# Designing a minibinder against a Flaviaesturariibacter methyltransferase domain

An arginine on a loop, immediately followed by an isoleucine and a methionine, places a positive charge beside a hydrophobic patch. It marks our site on a methyltransferase domain-containing protein from Flaviaesturariibacter, which we approach with a 76-residue helical minibinder. Every structure and binding effect described here is a computational prediction, not a measurement.

Target: MPMPLTPTTLVVAGRTISLLLPDAGWVERSYRAQLEAGERPELPYWSRLWPAAHALAAWLSSHPHWTEGKDVLELAAGIGLPSLLVAPSARSVTGSDYLPEAVNLLQRNAEQLGLTNYDARLLDWNALPPHTRADVLLLSDVNYAPAAFPALQEVLRRFLAQGTVVLLATPQRIMGAPFIDALRSSVREMEETEVGGTPVSLYRLEGALR

Starting binder: MPEEILEEFLEKVKDIEEEVLEHASPNPLDAYEEFDDKLDEVFKEFLASFDEESYAEAVAKANEILEEFEEKLRER

Predicted complex (target, then binder):
């Protein structure tokens, strides 16, 4: 059964972008149908635009030089608003998620936006191909599960050691603080903002972790 | 007493978990977001009362509860 998608106009820092978003009711019913079939699906986080992703996209819009002409990678992209937004001015963009449904949606949005430099890929940060590279790495809402922090920190260590600039957005959650604390030596810029009542911290990371 | 603060924190977290599960939205993301928001609010309430050790234990225990909450949503 195909996933119904609704064209939705989003406003990001005074700019508009139209994205196909999945119907929330359908996603809920699909999740429940999988449970009834005896499967154990992940919660469908990928199906919603979260405040941190919106904040990151807005931050990128106010700093176009960070991604202009660059090779950009987004991990755990979900809807992919940050990477889709910067693609027209980037050299190349890889939008990625470990869930096939999210990758399909990234591809559909890249196609409907006419983005010829956008590649939607199935990537798992726990098993990244060893030569994965980018000038810029985009991450939003990736520090909500402390059990994942060691693996994600190792991924960031690898990219930062290669000279990659990491742009990270996270909601201001107490449980997420240890992840950020481990990255302190590479923080070059930090901003705070609010999206829909949710406080969000924005970090630009550069240089090898100490 | 740090042990008393931690016990009070965890009791409040479990009370919130039970409340959200009982009244949970049919949408699993809405239910998760509601619990996560309330959990963060309880953390902020107790933050000044924790010492370093009780804070670390509170984070570890809350993470376990949040992981179990996701599974409880699947079972509902």
């Amino acid at each position: 059964m195909p996933m119904p998608l609704t064209p939705t106009t989003l406003v990001v820092a005074g700019r508009t972008i139209s994205l196909l978003l999945p119907d929330a009711g359908w996603v809920e019913r699909s999740y429940r149908a999988q449970l009834e079939a005896g499967e154990r699906p992940e919660l469908p986080y990928w199906s919603r635009l979260w405040p941190a992703a919106h904040a990151l996209a807005a931050w990128l819009s106010s700093h176009p030089h960070w991604t202009e002409g660059k090779d950009v990678l987004e991990l755990a992209a979900g809807i992919g608003l940050p990477s889709l937004l910067v693609a027209p001015s980037a050299r190349s963009v890889t939008g990625s998620d470990y869930l096939p449904e999210a990758v399909n949606l990234l591809q559909r949005n890249a196609e409907q936006l006419g983005l010829t430099n956008y590649d939607a890929r199935l990537l798992d940060w726990n098993a990244l191909p060893p030569h994965t590279r980018a000038d810029v790495l985009l991450l939003s809402d990736v520090n909500y599960a402390p059990a994942a922090f060691p693996a994600l920190q190792e991924v960031l260590r690898r990219f930062l050691a290669q000279g990659t600039v990491v742009l990270l957005a996270t909601p201001q959650r107490i449980m997420g603080a240890p992840f950020i604390d481990a990255l302190r030596s590479s923080v070059r810029e930090m901003e705070e903002t609010e999206v829909g009542g949710t406080p969000v911290s924005l970090y630009r990371l550069e240089g090898a972790l100490r | 007493m740090p042990e008393e603060i931690l016990e009070e924190f965890l009791e409040k977290v479990k009370d919130i978990e039970e409340e959200v599960l009982e009244h949970a939205s049919p949408n699993p993301l809405d239910a998760y977001e509601e619990f996560d928001d309330k959990l963060d609010e309880v953390f902020k309430e107790f933050l000044a009362s924790f010492d370093e050790e009780s804070y670390a234990e509170a984070v570890a225990k809350a993470n376990e509860i949040l992981e179990e909450f996701e599974e409880k949503l699947r079972e509902r």

Initially, the binder's helix 2 presents acidic side chains to target R48 and R173, and hydrophobic ones to the regions around target W50 and I174. Helix 3 runs from target I174 past P146 to L35. Mutations always refer to the binder. Each mutant is built on, and compared with, the current lead, the best design so far.

## 1. L29I/L66T/R74H

This mutant ranks worse than the starting design. At binder position 29, isoleucine keeps target P44, R48 and W50 but loses Y45. Binder T66 gives up a marginal contact, and H74 trades a hydrogen bond to the target's P41 backbone for one to Y31. With the mutations combined, none can be singled out.

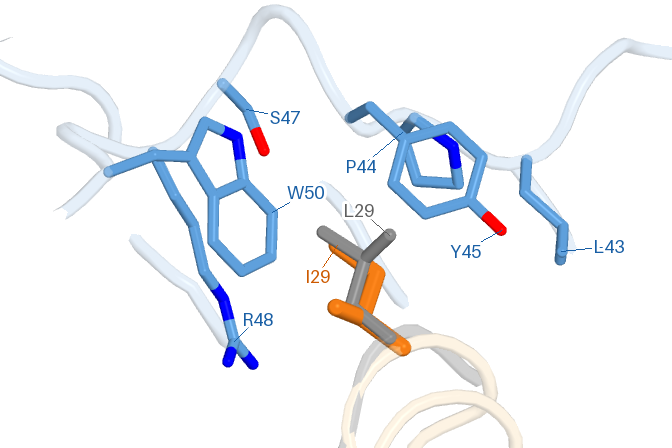
L29I near target P44, Y45, R48 and W50, with the old side chain gray, the new one orange and target residues blue. Each close-up shows one of several predicted models, with close polar atoms joined by dashes; some don't hold up in repeat predictions, and the text doesn't count them.

## 2. E67D/E70N/R74L

The combination ranks worse. Binder N70 hydrogen-bonds to target Y31 instead of Y45, while D67 makes no lasting contact. Binder L74 stays against target L35, but its hydrocarbon side chain cannot replace arginine's hydrogen bond to the P41 backbone.

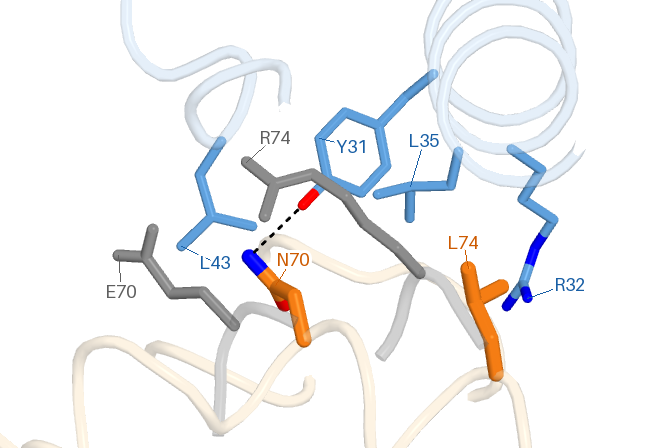
R74L and E70N near target Y31, L35 and L43, with the old binder laid onto the new pose.

## 3. Y32W

The ranking is about the same, so the current lead stays. Like tyrosine, tryptophan lies against target L43 and Y45, and it adds a hydrogen bond to Y45. An extra bond need not pay, perhaps because polar groups must shed water to form it.

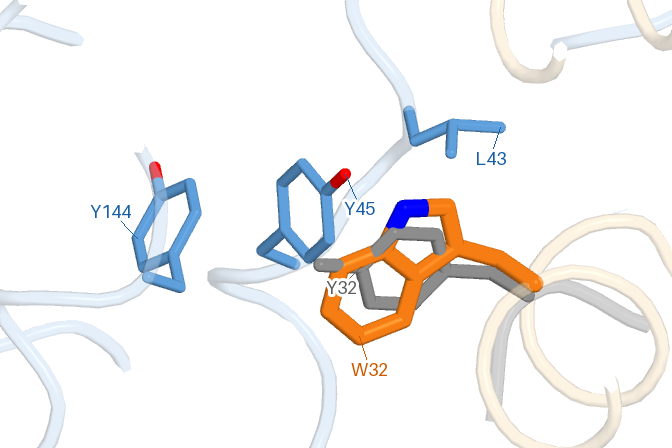
Y32W beside target L43, Y45 and Y144.

## 4. Y32M

Y32M ranks better and becomes the current lead. Methionine, on helix 2, keeps the contact with target L43 and lets go of Y45. The contacts alone do not explain the gain, though a flexible, nonpolar chain may fit here more easily than a rigid ring.

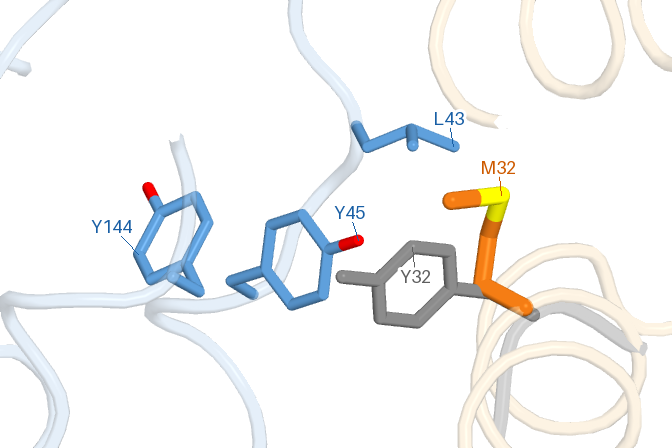
Y32M with target L43, Y45 and Y144.

## 5. L39F/E70Y

Together these rank far worse. Binder L39 rests against target M175, a contact the bulkier phenylalanine fails to hold. Binder Y70 still touches target L43, but binder P28 loses it, and R74 releases target L35 and P41. New contacts elsewhere evidently do not compensate.

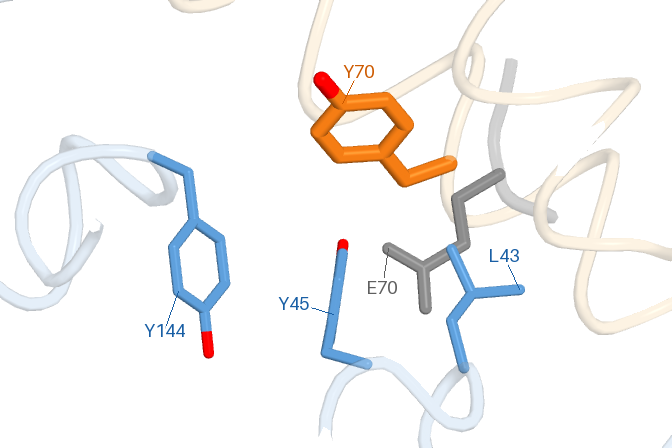
E70Y near target L43, Y45 and Y144.

## 6. L29Y/E70G/E71Q

This mutant ranks far worse. The complex cannot be modelled with confidence, so we can only reason from the old contacts. Tyrosine may crowd the leucine's place by target W50, glycine removes the side chain touching target L43, and glutamine lacks the charge that pairs with target R40.

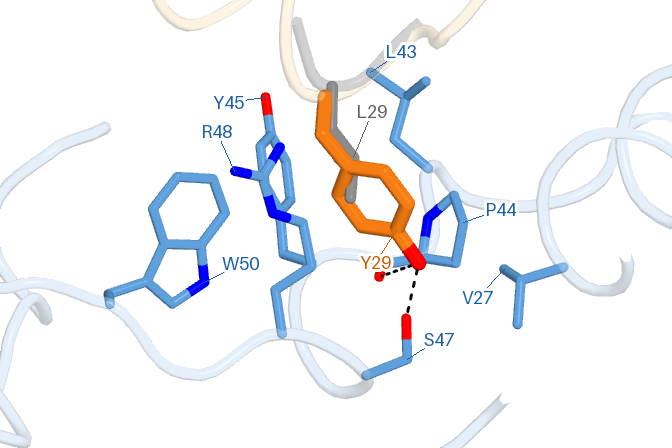
L29Y with target P44, Y45, R48 and W50.

## 7. E70W

On its own, E70W ranks worse. Tryptophan keeps target L43 and extends to Y144 and A145, but binder R74 loses its hydrogen bond to the target's P41 backbone. The large ring may disturb how the end of helix 3 sits, despite touching more of the target.

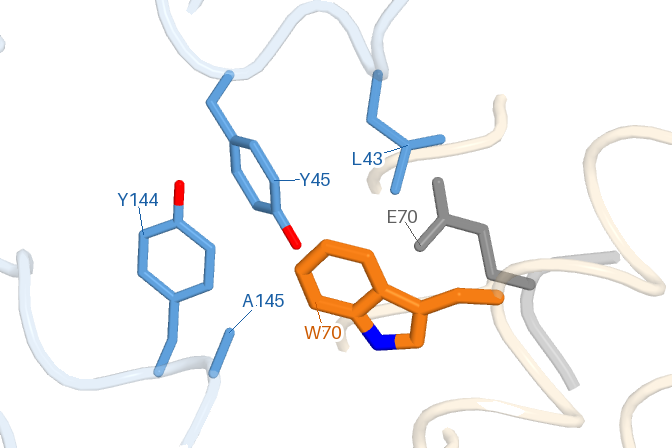
E70W beside target L43, Y144 and A145.

## 8. D40G/E71K

The pair ranks far worse. Binder D40 lies against target R173 and hydrogen-bonds to the I174 backbone, and glycine does neither. Binder K71 reverses a charge and loses the salt bridge to target R40. The pose shifts, with binder K44 and L47 leaving target I174 and binder F43 leaving M175.

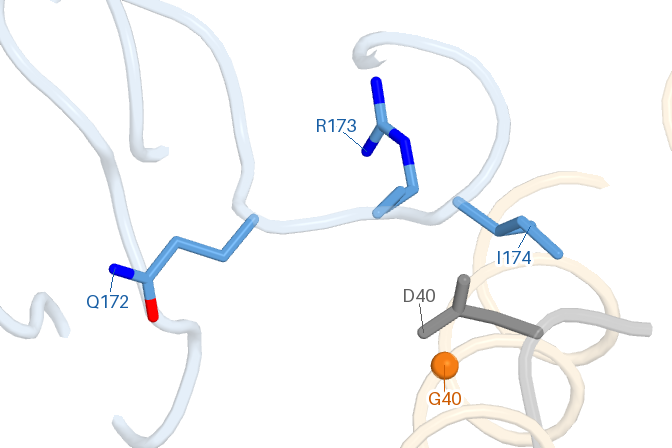
D40G near target Q172, R173 and I174.

## 9. D40K

This single mutation ranks far worse. Lysine merely grazes target Q172, and binder K44, L47 and Y55 lose contacts with target I174. Its positive charge is probably unwelcome beside target R173, and it cannot accept a backbone hydrogen bond. The aspartate seems to help seat the neighboring hydrophobic residues.

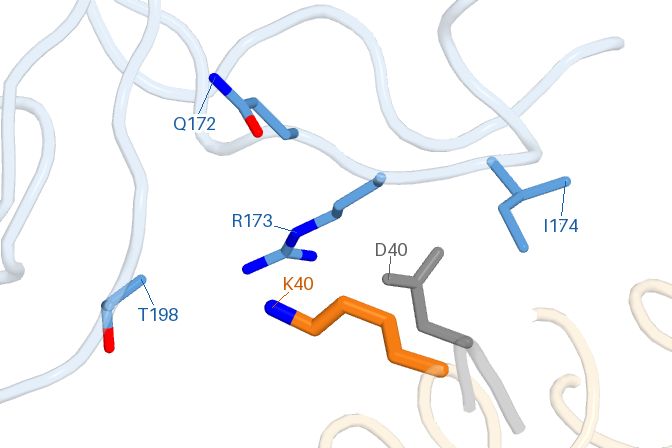
D40K with target Q172, R173 and I174.

## 10. L29M/M32S

The double mutant ranks worse. Binder M29 no longer reaches target W50, and S32 exchanges contact with target L43 for a hydrogen bond to Y45. Binder E33 also loses its salt bridge to target R48. Reduced hydrophobic packing is a plausible cause.

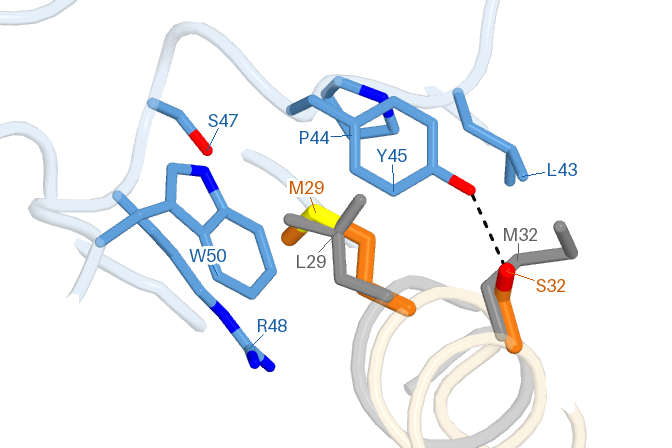
L29M and M32S near target L43, Y45, R48 and W50.

## 11. M32V/R74W

Here the mutant ranks far worse. Binder V32 touches target Y45 instead of L43. Binder W74 spreads across target E28, Y31, R32, L35, L43 and P44, while binder E71 loses its salt bridge to target R40. That broad footprint does not explain the decline; valine's poor helix propensity may contribute.

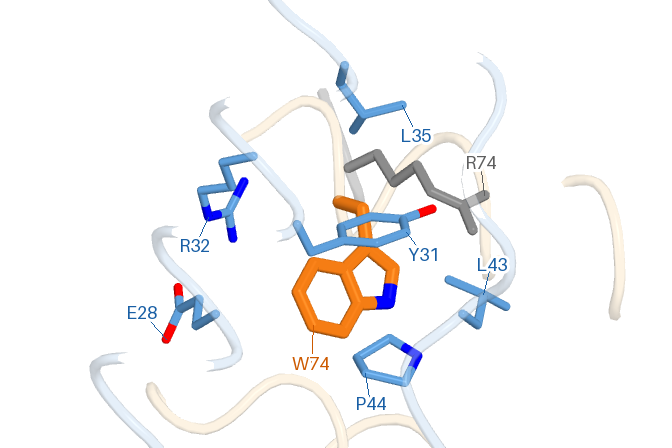
R74W among target E28, Y31, R32 and L35, with the old binder laid onto the new pose.

## 12. N27Y

N27Y ranks worse. In the loop before helix 2, asparagine hydrogen-bonds to target R48 and makes a backbone hydrogen bond with target E28. Tyrosine only leans on E28, suggesting that a small polar residue suits this position better.

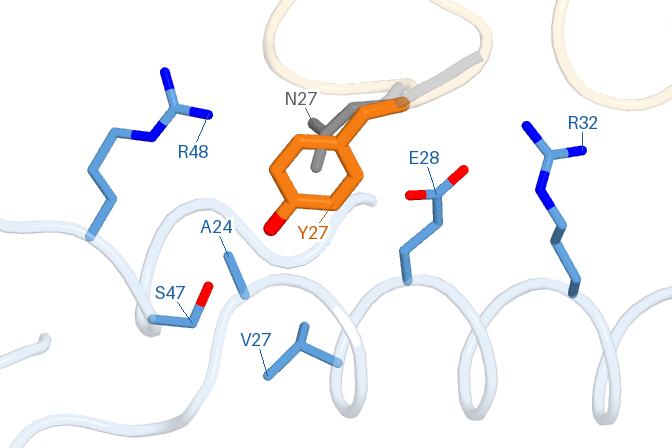
N27Y beside target E28, R32 and R48.

## 13. D40N/F43V/E67A

The result ranks worse. Binder N40 keeps the hydrogen bond to the target's I174 backbone and adds one to M175, V43 still touches both residues, and A67 drops only a faint contact. Little here explains the outcome, although losing charge beside target R173 and shrinking a hydrophobic side chain could each cost something.

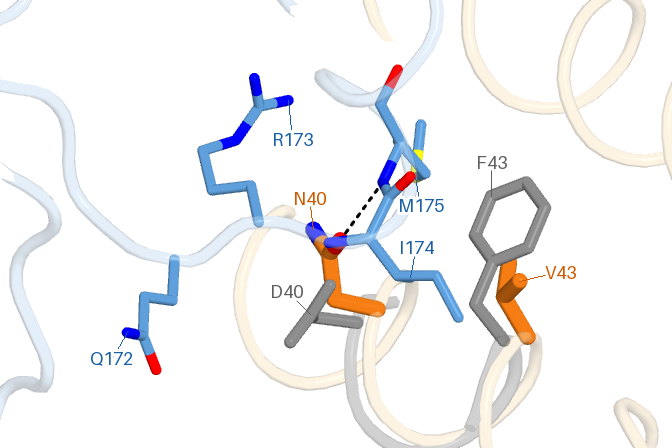
D40N and F43V with target R173, I174 and M175.

## 14. P28S/N63D

This pair ranks better and becomes the current lead. At the start of helix 2, serine loses target L43, keeps Y31 and hydrogen-bonds to E28. Unlike proline, it has both a hydroxyl and a backbone NH to offer. Binder D63 stays against target P146, while binder L66 picks up target M175. The new hydrogen bonding is a plausible reason, but neither mutation is tested alone.

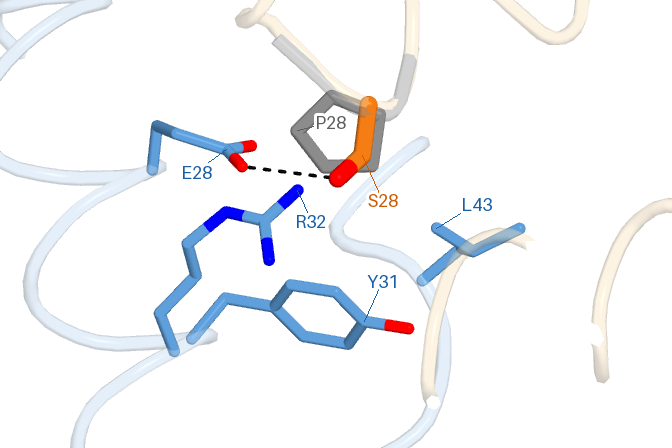
P28S near target E28, Y31 and L43.

## 15. V59I/L66R/R74A

The mutant ranks better, and all three mutations pass into the current lead. Binder V59 touches only target P146, whereas the larger isoleucine also reaches I174, M175 and P178. Binder R66 trades target M175 for a hydrogen bond to Y45. Binder A74 keeps target L35, swaps the P41 hydrogen bond for a backbone one with R32, and removes a positive charge near target R40.

Meanwhile, binder E33 switches from target R48 to R173, and E71 loses target R40. Fuller packing and less repulsion may both help, though the credit cannot be divided.

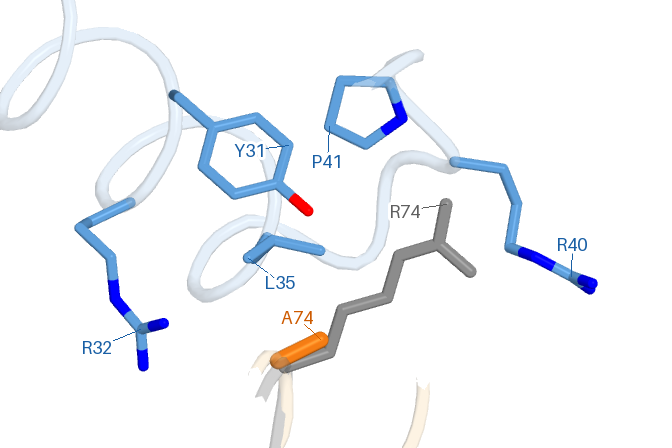
R74A with target R32, L35, R40 and P41.

## 16. E33F/D40E

These mutations rank worse. Phenylalanine gives up the salt bridge to target R173 and only brushes the surface. Binder E40 preserves the aspartate's contacts, so the lost ion pair is the more visible suspect, although glutamate's extra length could also matter.

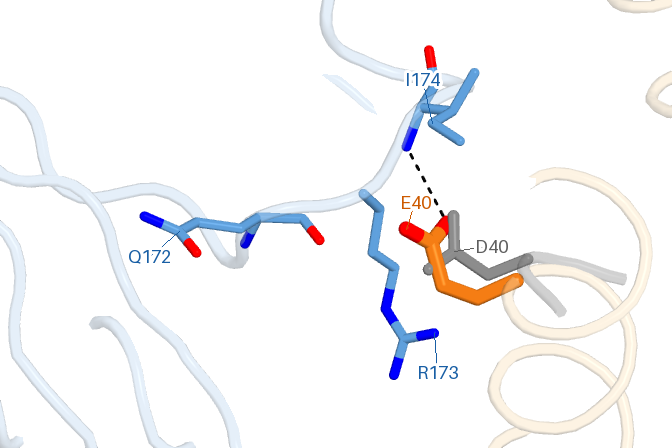
D40E beside target Q172, R173 and I174.

## 17. L29I/E70M/L73P

This combination ranks worse. Binder I29 and M70 keep their predecessors' partners, but P73 loses a backbone hydrogen bond with target R32 and may distort helix 3. Binder N27 and S28 also lose hydrogen bonds to target R48 and E28, respectively, and added bonds to target R173 do not make up for the changes.

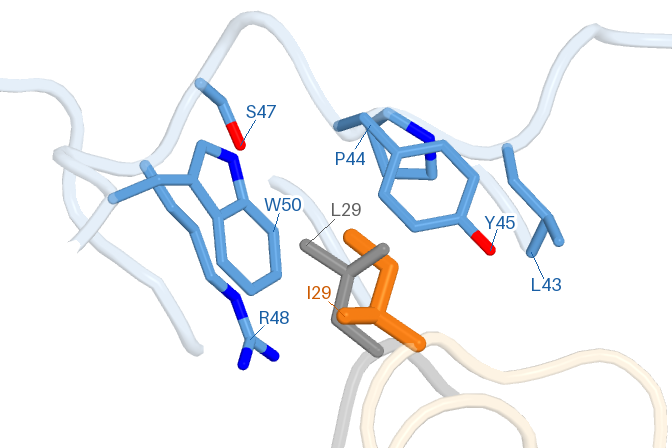
L29I with target P44, Y45, R48 and W50.

## What this target wants from a binder

The best design is mutant 15, carrying P28S/Y32M/V59I/N63D/L66R/R74A. It ranks far better than the start, and its interface is predicted with confidence.

Final binder: MPEEILEEFLEKVKDIEEEVLEHASPNSLDAMEEFDDKLDEVFKEFLASFDEESYAEAIAKADEIREEFEEKLAER

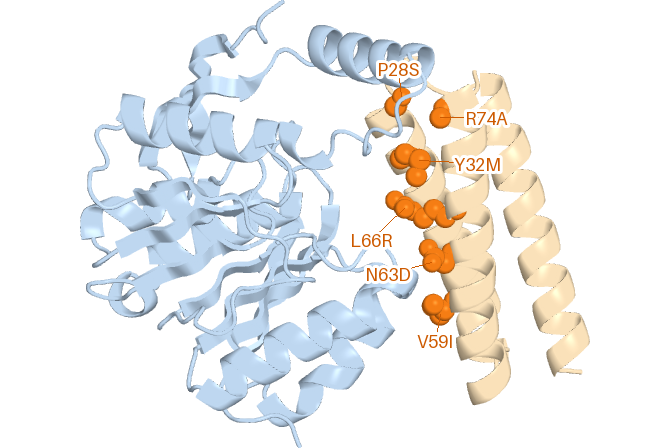
The final complex, with the target pale blue, the binder pale orange and side chains that differ from the start as orange spheres.

The predictions favor acidic side chains facing the target's arginines: binder D30 at target R48, and binder E33, D36, D37 and D40 around target R173. Position 40 does best as aspartate, which also accepts a hydrogen bond from the target's I174 backbone.

They also favor well-fitted hydrophobic side chains. Binder L39, F43, L47, Y55 and I59 cover target I174 and M175, binder L29 sits by target W50, and binder M32 meets target L43. At the edge, small polar residues at binder positions 27 and 28 hydrogen-bond to target R48 and E28. Binder R66 and A74 belong to the best design, but their support, like that for S28, I59 and D63, comes only from combined mutations.

The clearest things to avoid, by these predictions, are lysine at binder position 40, tyrosine at 27 and tryptophan at 70. Every mutant replacing binder L29, D40 or E70 ranks worse, though most carry other mutations too. More contact is not in itself a predicted gain: shape and charge must suit the spot.